# Designing a minibinder against an Emticicia LytTR family regulator

The starting design is a 64-residue minibinder with three helices and a short strand between the first two. It has no reliably predicted position on its target, a LytTR family transcriptional regulator from Emticicia (possibly just one domain of it). All structures and binding effects here are computed, and none of these binders has been made or tested.

Target sequence: MKTPIPNVHFPMIESGRIQIRGDRGKIKLPIKNILFLESEINYTIIYTTDGKKYLSAYTLGIYETLLTSKAEFVRTHRDTLVNMNHAETVEMHEDRRGMIKLNTGKQIQVSRRKIRMVIERNNELMRA

Starting binder: DWDEIAEDFNGAVIPIDDGDEKFIRILIRLARQINAAKSGASRRAAREEFRRVLRRFRRYRRRQ

Computed backbone of the complex, before any changes:
Amino acid sequence: MKTPIPNVHFPMIESGRIQIRGDRGKIKLPIKNILFLESEINYTIIYTTDGKKYLSAYTLGIYETLLTSKAEFVRTHRDTLVNMNHAETVEMHEDRRGMIKLNTGKQIQVSRRKIRMVIERNNELMRA
Amino acid sequence: DWDEIAEDFNGAVIPIDDGDEKFIRILIRLARQINAAKSGASRRAAREEFRRVLRRFRRYRRRQ
């Protein structure tokens, strides 16, 4: 049985953009402009390249499902989904935890469980 | 609580600034206090404060 879904306001991807109803009209957010997403409790904050932030009542898991088939997003931590197209460097530290430095200078921690997968995805992206 | 905020946005994705984020974090803390309240009096007090902050947040949003 499917989980109840909000009516026509559910996030969708069209032409490389997330399209959803905003509180003051339709929002078209280019996926390429998304740096990373963070969640706490039942909400998600979307961080973009121009420094703007967007609040969403949809869970990070919904965004992960929506985004990973269309772009180079990687779940780096329980509460974080990163657009690897904005990753400048990926490092593994001595304790096997990792860090992604984004092109904006933002540093994102990567859990031990995820670091090898993140490095592999970054290497794949660099070869494309 | 948080569900009340989600209903205001009707599932919408909304742009927020640093001021919005401060309001949102306070509202989340108050929602947690409402859920954890041990007495009807403390629950009512926390709910009243939540609604007061929510009204200020809505007012702040309208001025942007």
């Amino acid at each position: 049985m499917k989980t109840p879904i909000p009516n026509v306001h559910f996030p969708m991807i069209e032409s490389g953009r997330i399209q959803i109803r905003g509180d003051r009209g339709k929002i078209k957010l280019p996926i390429k402009n998304i740096l990373f997403l963070e969640s706490e409790i039942n909400y998600t904050i979307i961080y973009t390249t121009d420094g703007k932030k967007y609040l969403s009542a949809y869970t990070l898991g919904i965004y992960e499902t929506l985004l990973t088939s269309k772009a180079e997003f990687v779940r780096t931590h329980r509460d974080t989904l990163v657009n690897m197209n904005h990753a400048e460097t990926v490092e593994m530290h001595e304790d096997r935890r990792g860090m992604i430095k984004l092109n904006t200078g933002k540093q994102i921690q990567v859990s031990r469980r995820k670091i090898r997968m993140v490095i592999e995805r970054n290497n794949e992206l660099m070869r494309a | 609580d948080w569900d009340e905020i989600a209903e205001d946005f009707n599932g919408a994705v909304i742009p927020i600034d640093d001021g919005d984020e401060k309001f949102i974090r306070i509202l989340i803390r108050l929602a947690r206090q409402i859920n954890a309240a041990k007495s009807g009096a403390s629950r009512r007090a926390a709910r009243e404060e939540f609604r007061r902050v929510l009204r200020r947040f809505r007012r702040y949003r309208r001025r942007q």

Each variant applies its swaps to the best design so far and is compared with it. Target residues are labelled as such, and all others belong to the binder.

## 1. A6→P / F9→M / A12→V

A6 and F9 sit in the first helix and A12 in the following loop, none with a dependable contact. Computed binding goes down. The variant has no clear placement either, and proline may disrupt the helix.

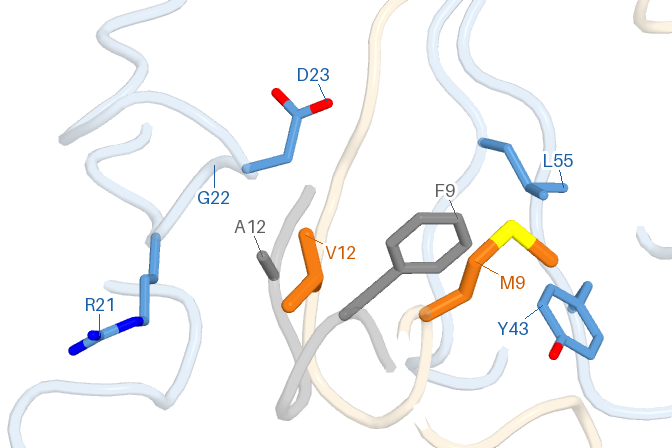
A12→V and F9→M with target R21, G22, D23, Y43 and L55, showing old side chains in gray, new ones in orange and target residues in blue. The close-ups each come from a single predicted structure, whose polar contacts are dashed; the discussion ignores those that don't recur across predictions.

## 2. V13→E / E21→R / R61→Q

These swaps alter charge in the strand, second helix and third helix, where no partners are yet established. The result is a predicted loss. The binder remains unplaced, so contacts offer no explanation.

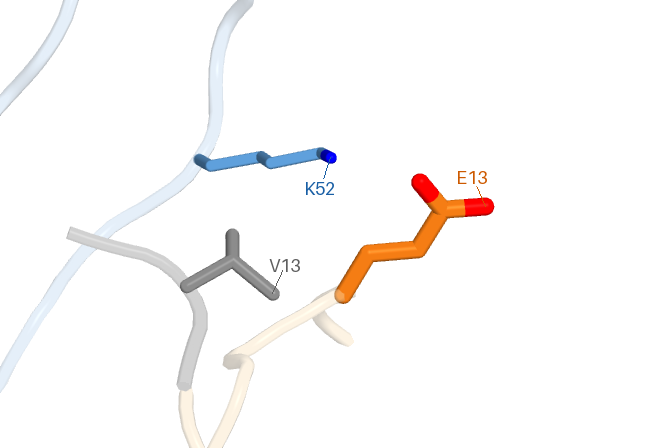
V13→E with target K52, the old binder laid onto the new pose.

## 3. P15→E

P15 lies in the strand and has no defined partner. Computed binding goes up, making this the best design so far.

The binder now docks, with E15 resting against target K52 and Y54 and forming a salt bridge to that lysine. Its neighbours V13, I14 and I16 make backbone hydrogen bonds to the target. Proline fits poorly in a regular strand, so removing it probably helps this pairing, with the salt bridge a possible bonus.

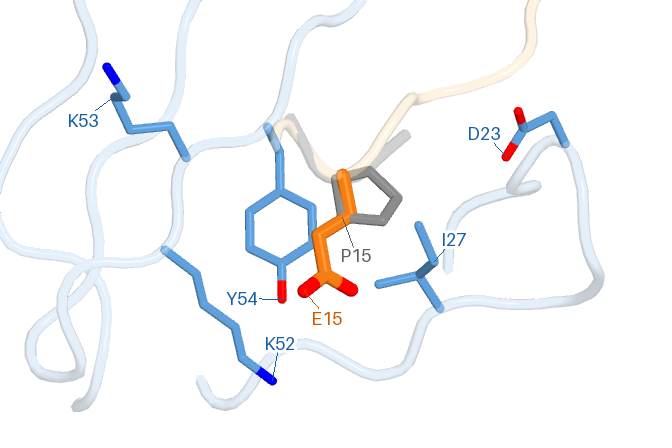
P15→E with target D23, I27, K52, K53 and Y54.

## 4. A12→D / E15→Q / R62→A

A12 lies against target G22, E15 pairs with target K52, and R62 in the third helix has no lasting partner. Predicted binding is essentially unchanged, and the swaps are not kept.

D12 hydrogen-bonds to target Y58 and, backbone to backbone, to target R21 and A57. Q15 still touches target K52 and Y54, without the salt bridge. Elsewhere, D18 and R25 gain salt bridges to target K53 and E38 respectively, while R61 loses its hydrogen bond to target R24. Gains and losses may cancel.

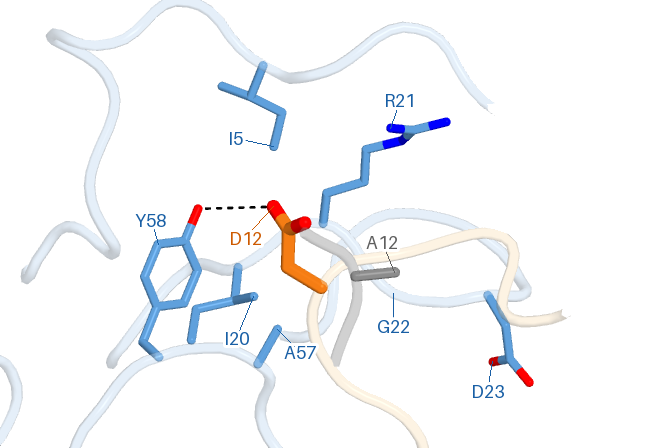
A12→D with target R21, G22, D23, A57 and Y58.

## 5. I5→V / I14→Q / E21→D

I5 in the first helix has no persistent contact. I14 touches target D23 and L55 and pairs with the latter's backbone, while E21 forms a salt bridge with target K53.

Computed binding goes down, and the docking becomes uncertain. A polar side chain at 14 or a shorter acid at 21 could be responsible.

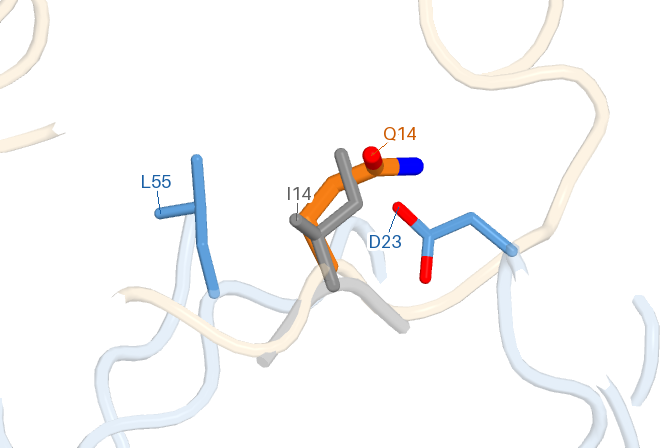
I14→Q with target D23 and L55.

## 6. F9→Y / E15→R / I28→Q

F9 has no regular partner, E15 pairs with target K52, and I28 in the second helix leans on target E40. The variant shows a predicted loss and no dependable placement. Arginine may be repelled by target K52, though the other swaps could also contribute.

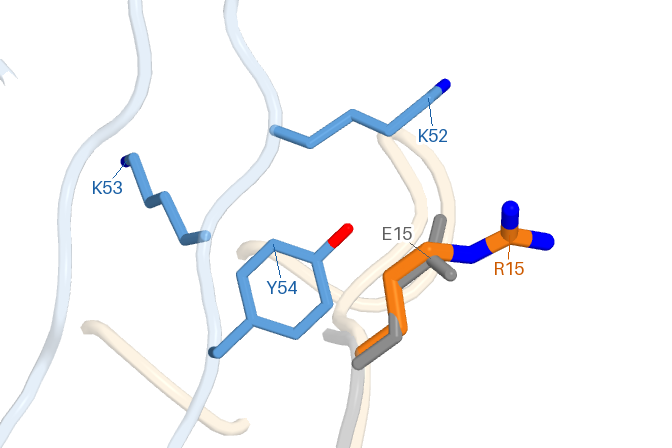
E15→R with target K52, K53 and Y54.

## 7. A6→L

A6 only grazes target A57. With leucine, computed binding holds level, so alanine stays. L6 does make fuller contact with target A57, but that added hydrophobic surface apparently brings no net benefit.

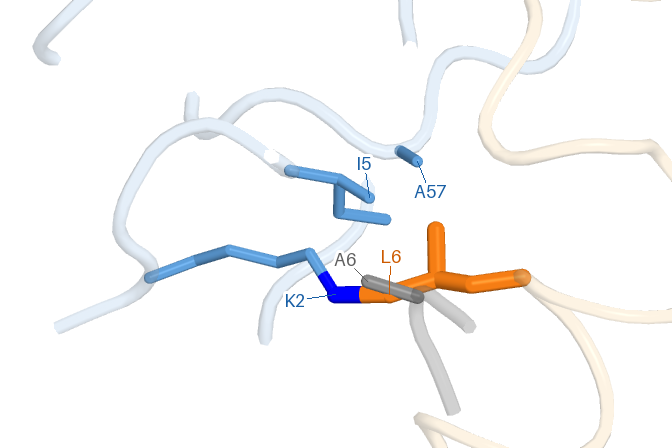
A6→L with target K2, I5 and A57.

## 8. A6→F / V13→Y / I24→M

A6 brushes target A57, and I24 in the second helix brushes target L55. V13 nestles among target I20, I27, Y54 and S56, its backbone bonded to target R21 and D23.

Computed binding goes down, with no reliable docking. Tyrosine may be too bulky for valine's enclosed site, although its effect is not isolated.

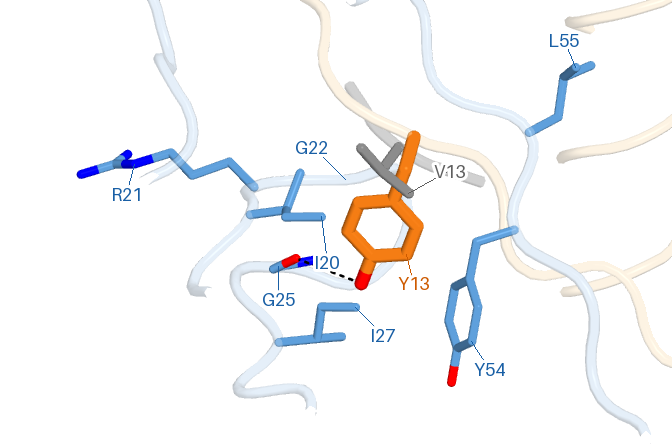
V13→Y with target I20, R21, I27, Y54 and L55.

## 9. G11→M / V13→Y / F50→M

Loop residue G11 lightly touches target Y58, V13 occupies the site beside target I20, and F50 in the third helix has no consistent contact. A predicted loss follows, and the binder's position is unresolved. Tyrosine at 13 has now failed with different companion swaps, strengthening the suspicion of crowding.

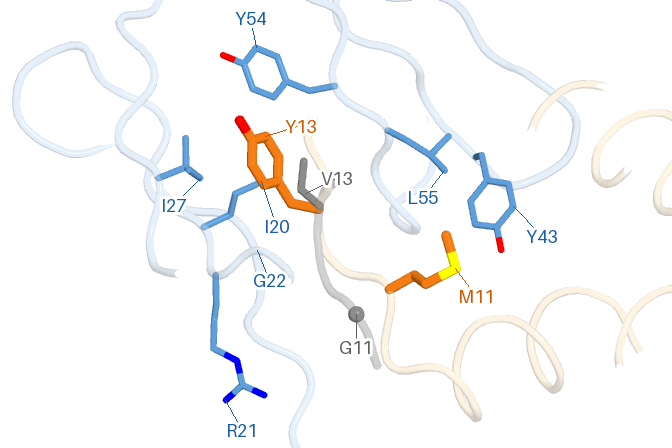
V13→Y and G11→M with target I20, R21, I27, Y43, Y54 and L55.

## 10. E15→T / R61→K / Q64→H

E15 contacts target K52 and Y54. R61 forms a salt bridge with target D23 and a hydrogen bond involving the backbone at target R24, despite the nearby like charge. Terminal Q64 skims that same arginine.

Computed binding goes down, and no clear docking survives. Threonine may be too short to replace glutamate, and lysine may not reproduce arginine's bonding.

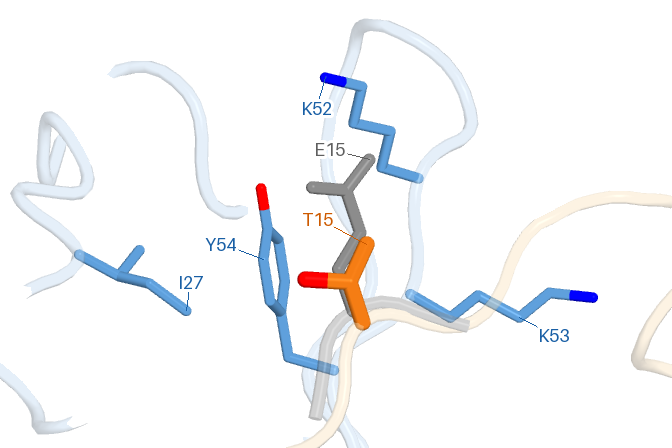
E15→T with target I27, K52, K53 and Y54.

## 11. E15→A / I16→S / E21→D

E15 and E21 pair with target K52 and K53 respectively. I16, just past the strand, covers target K53, Y54 and L55 and bonds to that lysine's backbone.

The outcome is a predicted loss, with uncertain placement. All three side chains shrink, probably removing support around the paired strands.

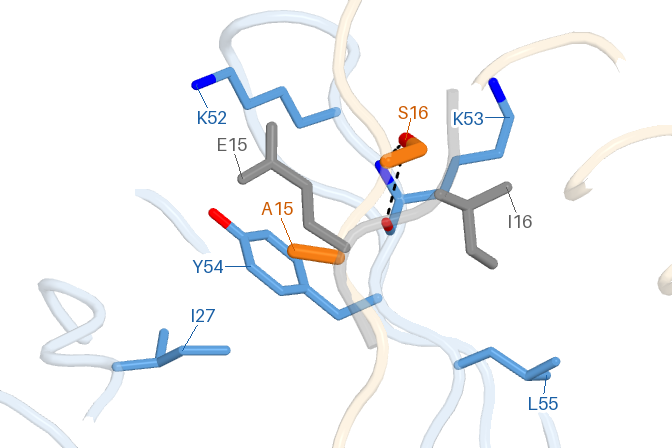
E15→A and I16→S with target K52, K53, Y54 and L55.

## 12. W2→S / E15→Q / A31→S

W2, near the N terminus, rests on target Y43. E15 pairs with target K52, and A31 in the second helix grazes target I41. Computed binding goes up, and all three swaps are carried forward.

S2 has no lasting contact, Q15 retains only target Y54, and S31 lightly touches target I41 and Y43. These sparser contacts do not explain the gain, but they suggest that neither the tryptophan nor the salt bridge is essential.

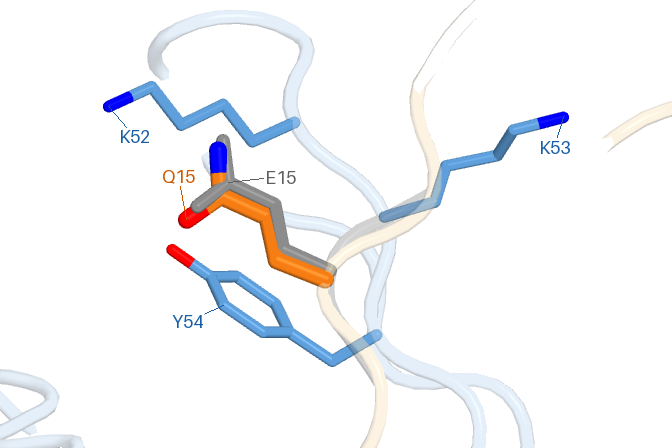
E15→Q with target K52, K53 and Y54.

## 13. E21→G / R32→P / F50→L

E21 forms a salt bridge with target K53. R32, in the same helix, forms one with target E40 and lies against target I41, while F50 brushes target Y43.

The predicted loss is large, and the docking is no longer dependable. Besides removing these salt bridges, glycine and proline probably destabilize the second helix.

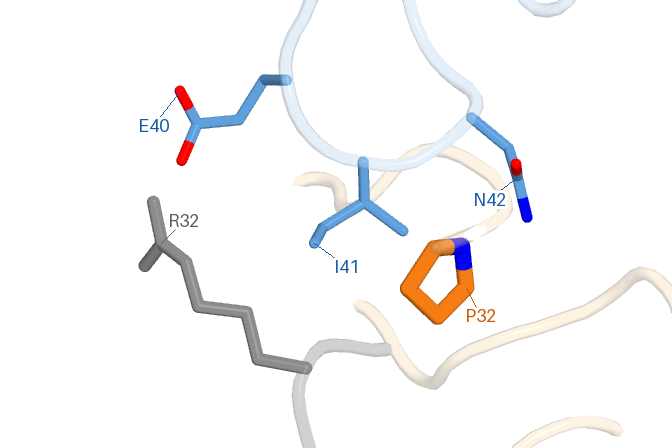
R32→P with target E40, I41 and N42, the variant laid onto the earlier design's pose.

## 14. G11→T / Q15→Y / I16→Y

G11 skims target R21 and Y58, Q15 rests on target Y54, and I16 lies across target K53 to L55. Computed binding goes down sharply, leaving no clear placement. Adjacent tyrosines may crowd the strand pairing, and threonine may restrict the loop.

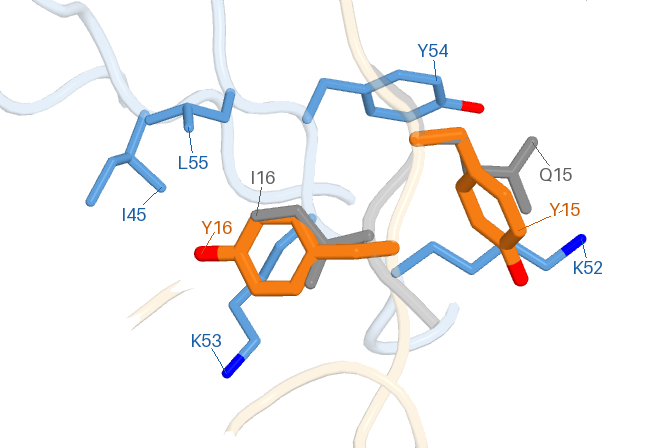
I16→Y and Q15→Y with target I45, K52, K53, Y54 and L55.

## 15. A12→Q / Q15→W / I24→V

A12 touches target G22 and D23, Q15 touches target Y54, and I24 now sits against target L55. This brings a predicted loss and an unsettled position. Tryptophan may be too large at 15, or valine too short at 24.

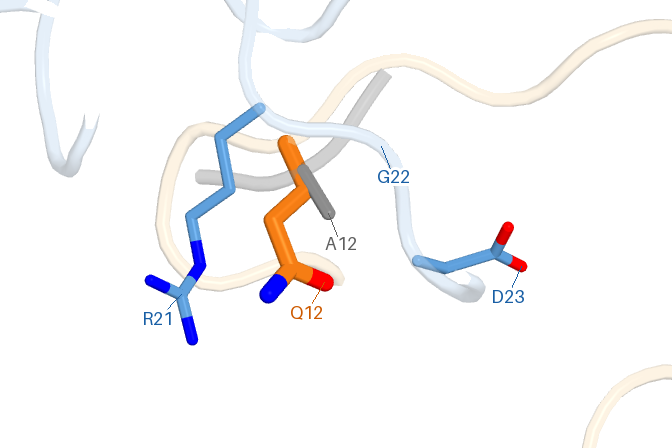
A12→Q with target R21, G22 and D23.

## 16. I14→E

I14 pairs backbone to backbone with target L55. This single swap produces a large predicted loss, and the binder cannot be placed reliably.

Glutamate favors strands less than isoleucine does, and it would bring negative charge near target D23. Together with the loss in the variant containing I14→Q, this suggests that the position needs a nonpolar, strand-forming residue.

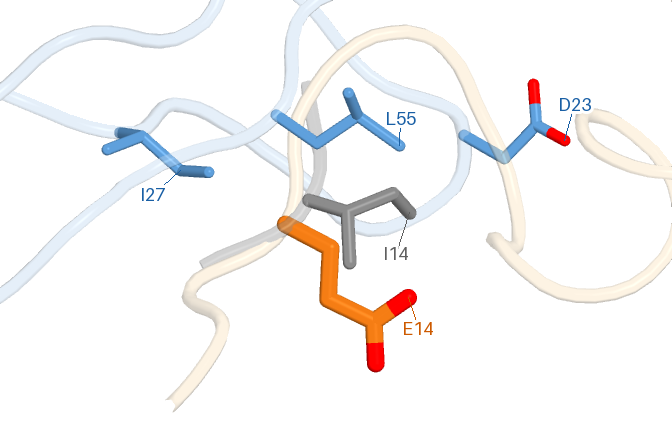
I14→E with target D23, I27 and L55.

## 17. A12→I / Q15→E / E21→T

A12 lies against target G22 and D23, Q15 rests on target Y54, and E21 pairs with target K53. Computed binding goes up substantially, giving a new best design so far.

I12 extends its contact to target R21, E15 restores the salt bridge with target K52, and T21 has no lasting partner. Elsewhere, F9 meets target A57, I28 meets target Y43, and D17 forms a salt bridge with target R24. N10 loses its hydrogen bond to target R21, and V13 loses its links to target D23 and I27. The binder seems to settle into a better fit, though no single swap can take the credit.

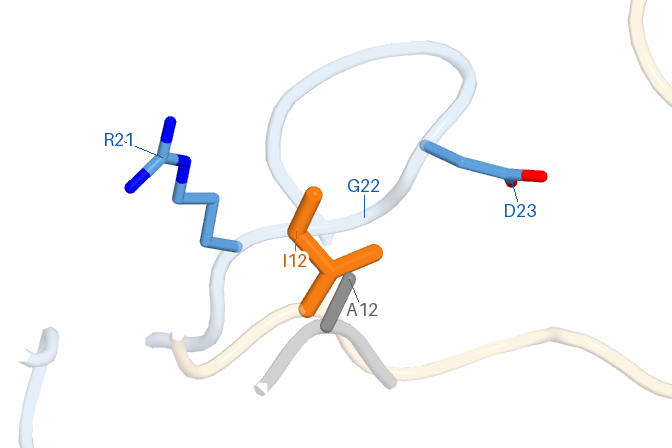
A12→I with target R21, G22 and D23.

## 18. A6→L

A6 lightly touches target I5 and A57. Computed binding goes down steeply, and the docking becomes unreliable. The same swap was neutral in variant 7, so the shifted interface may no longer leave room for leucine.

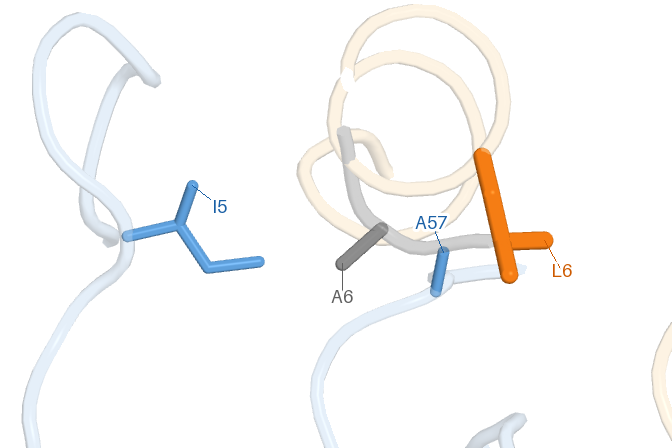
A6→L with target I5 and A57, the variant laid onto the earlier design's pose.

## 19. N10→G / V13→A / F50→W

Loop residue N10 grazes target N7, V8, H9 and R21. V13 sits among target I20, Y54 and S56, and F50 brushes target Y43. The result is a large predicted loss, although the binder stays docked.

G10 has no lasting contact, and W50 hydrogen-bonds to target Y43. A13 keeps its backbone bond to target R21, but both it and I16 lose target Y54. D17 loses its salt bridge with target R24, while D18 gains one with target K53. Poorer packing around target Y54 plausibly outweighs the new polar contacts.

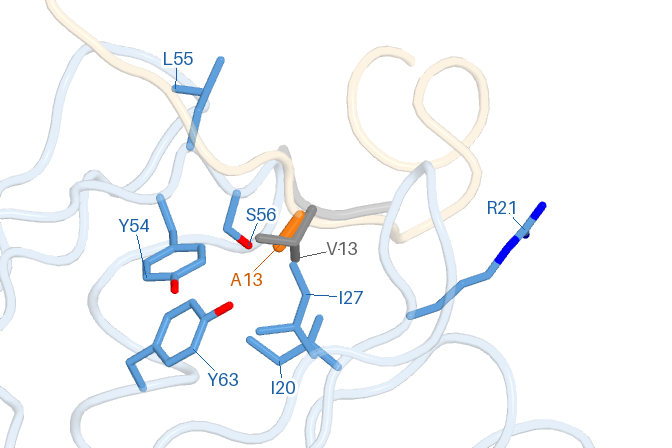
V13→A with target I20, R21, Y54, L55 and S56.

## The resulting design

Variant 17 is the best overall, with a confidently modelled interface and a large predicted gain over the start. It carries W2→S / A12→I / P15→E / E21→T / A31→S.

Final binder: DSDEIAEDFNGIVIEIDDGDTKFIRILIRLSRQINAAKSGASRRAAREEFRRVLRRFRRYRRRQ

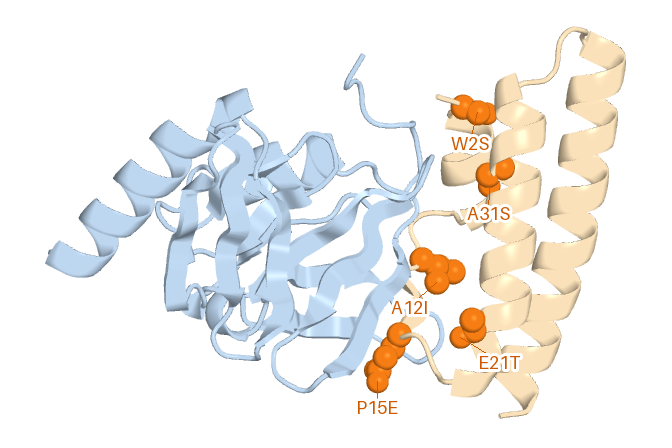
The whole final complex, with the target pale blue, the binder pale orange and side chains that differ from the start as orange spheres.

## What this target wants

The predictions favor a binder whose residues 13, 14 and 16 pair backbone to backbone with target R21, L55 and K53 respectively. Branched hydrophobic side chains suit this stretch: isoleucine at 12, 14 and 16, and valine at 13 against target I20, Y54 and S56. Position 15 favors glutamate beside target K52 and Y54, with glutamine tolerated.

The helices add support, with I5, F9 and I28 against target Y43, I24 against target L55 and R32 against target I41. S31 and N35 hydrogen-bond to target Y43 and N42 respectively. At the rim, D17 complements target R24, and R61 complements target D23.

Single swaps argue against proline at 15, glutamate at 14 and, in the final arrangement, leucine at 6. Less directly, the predictions disfavor shrinking or enlarging V13, aromatic side chains at 15 and 16, and helix-breaking residues in the second helix.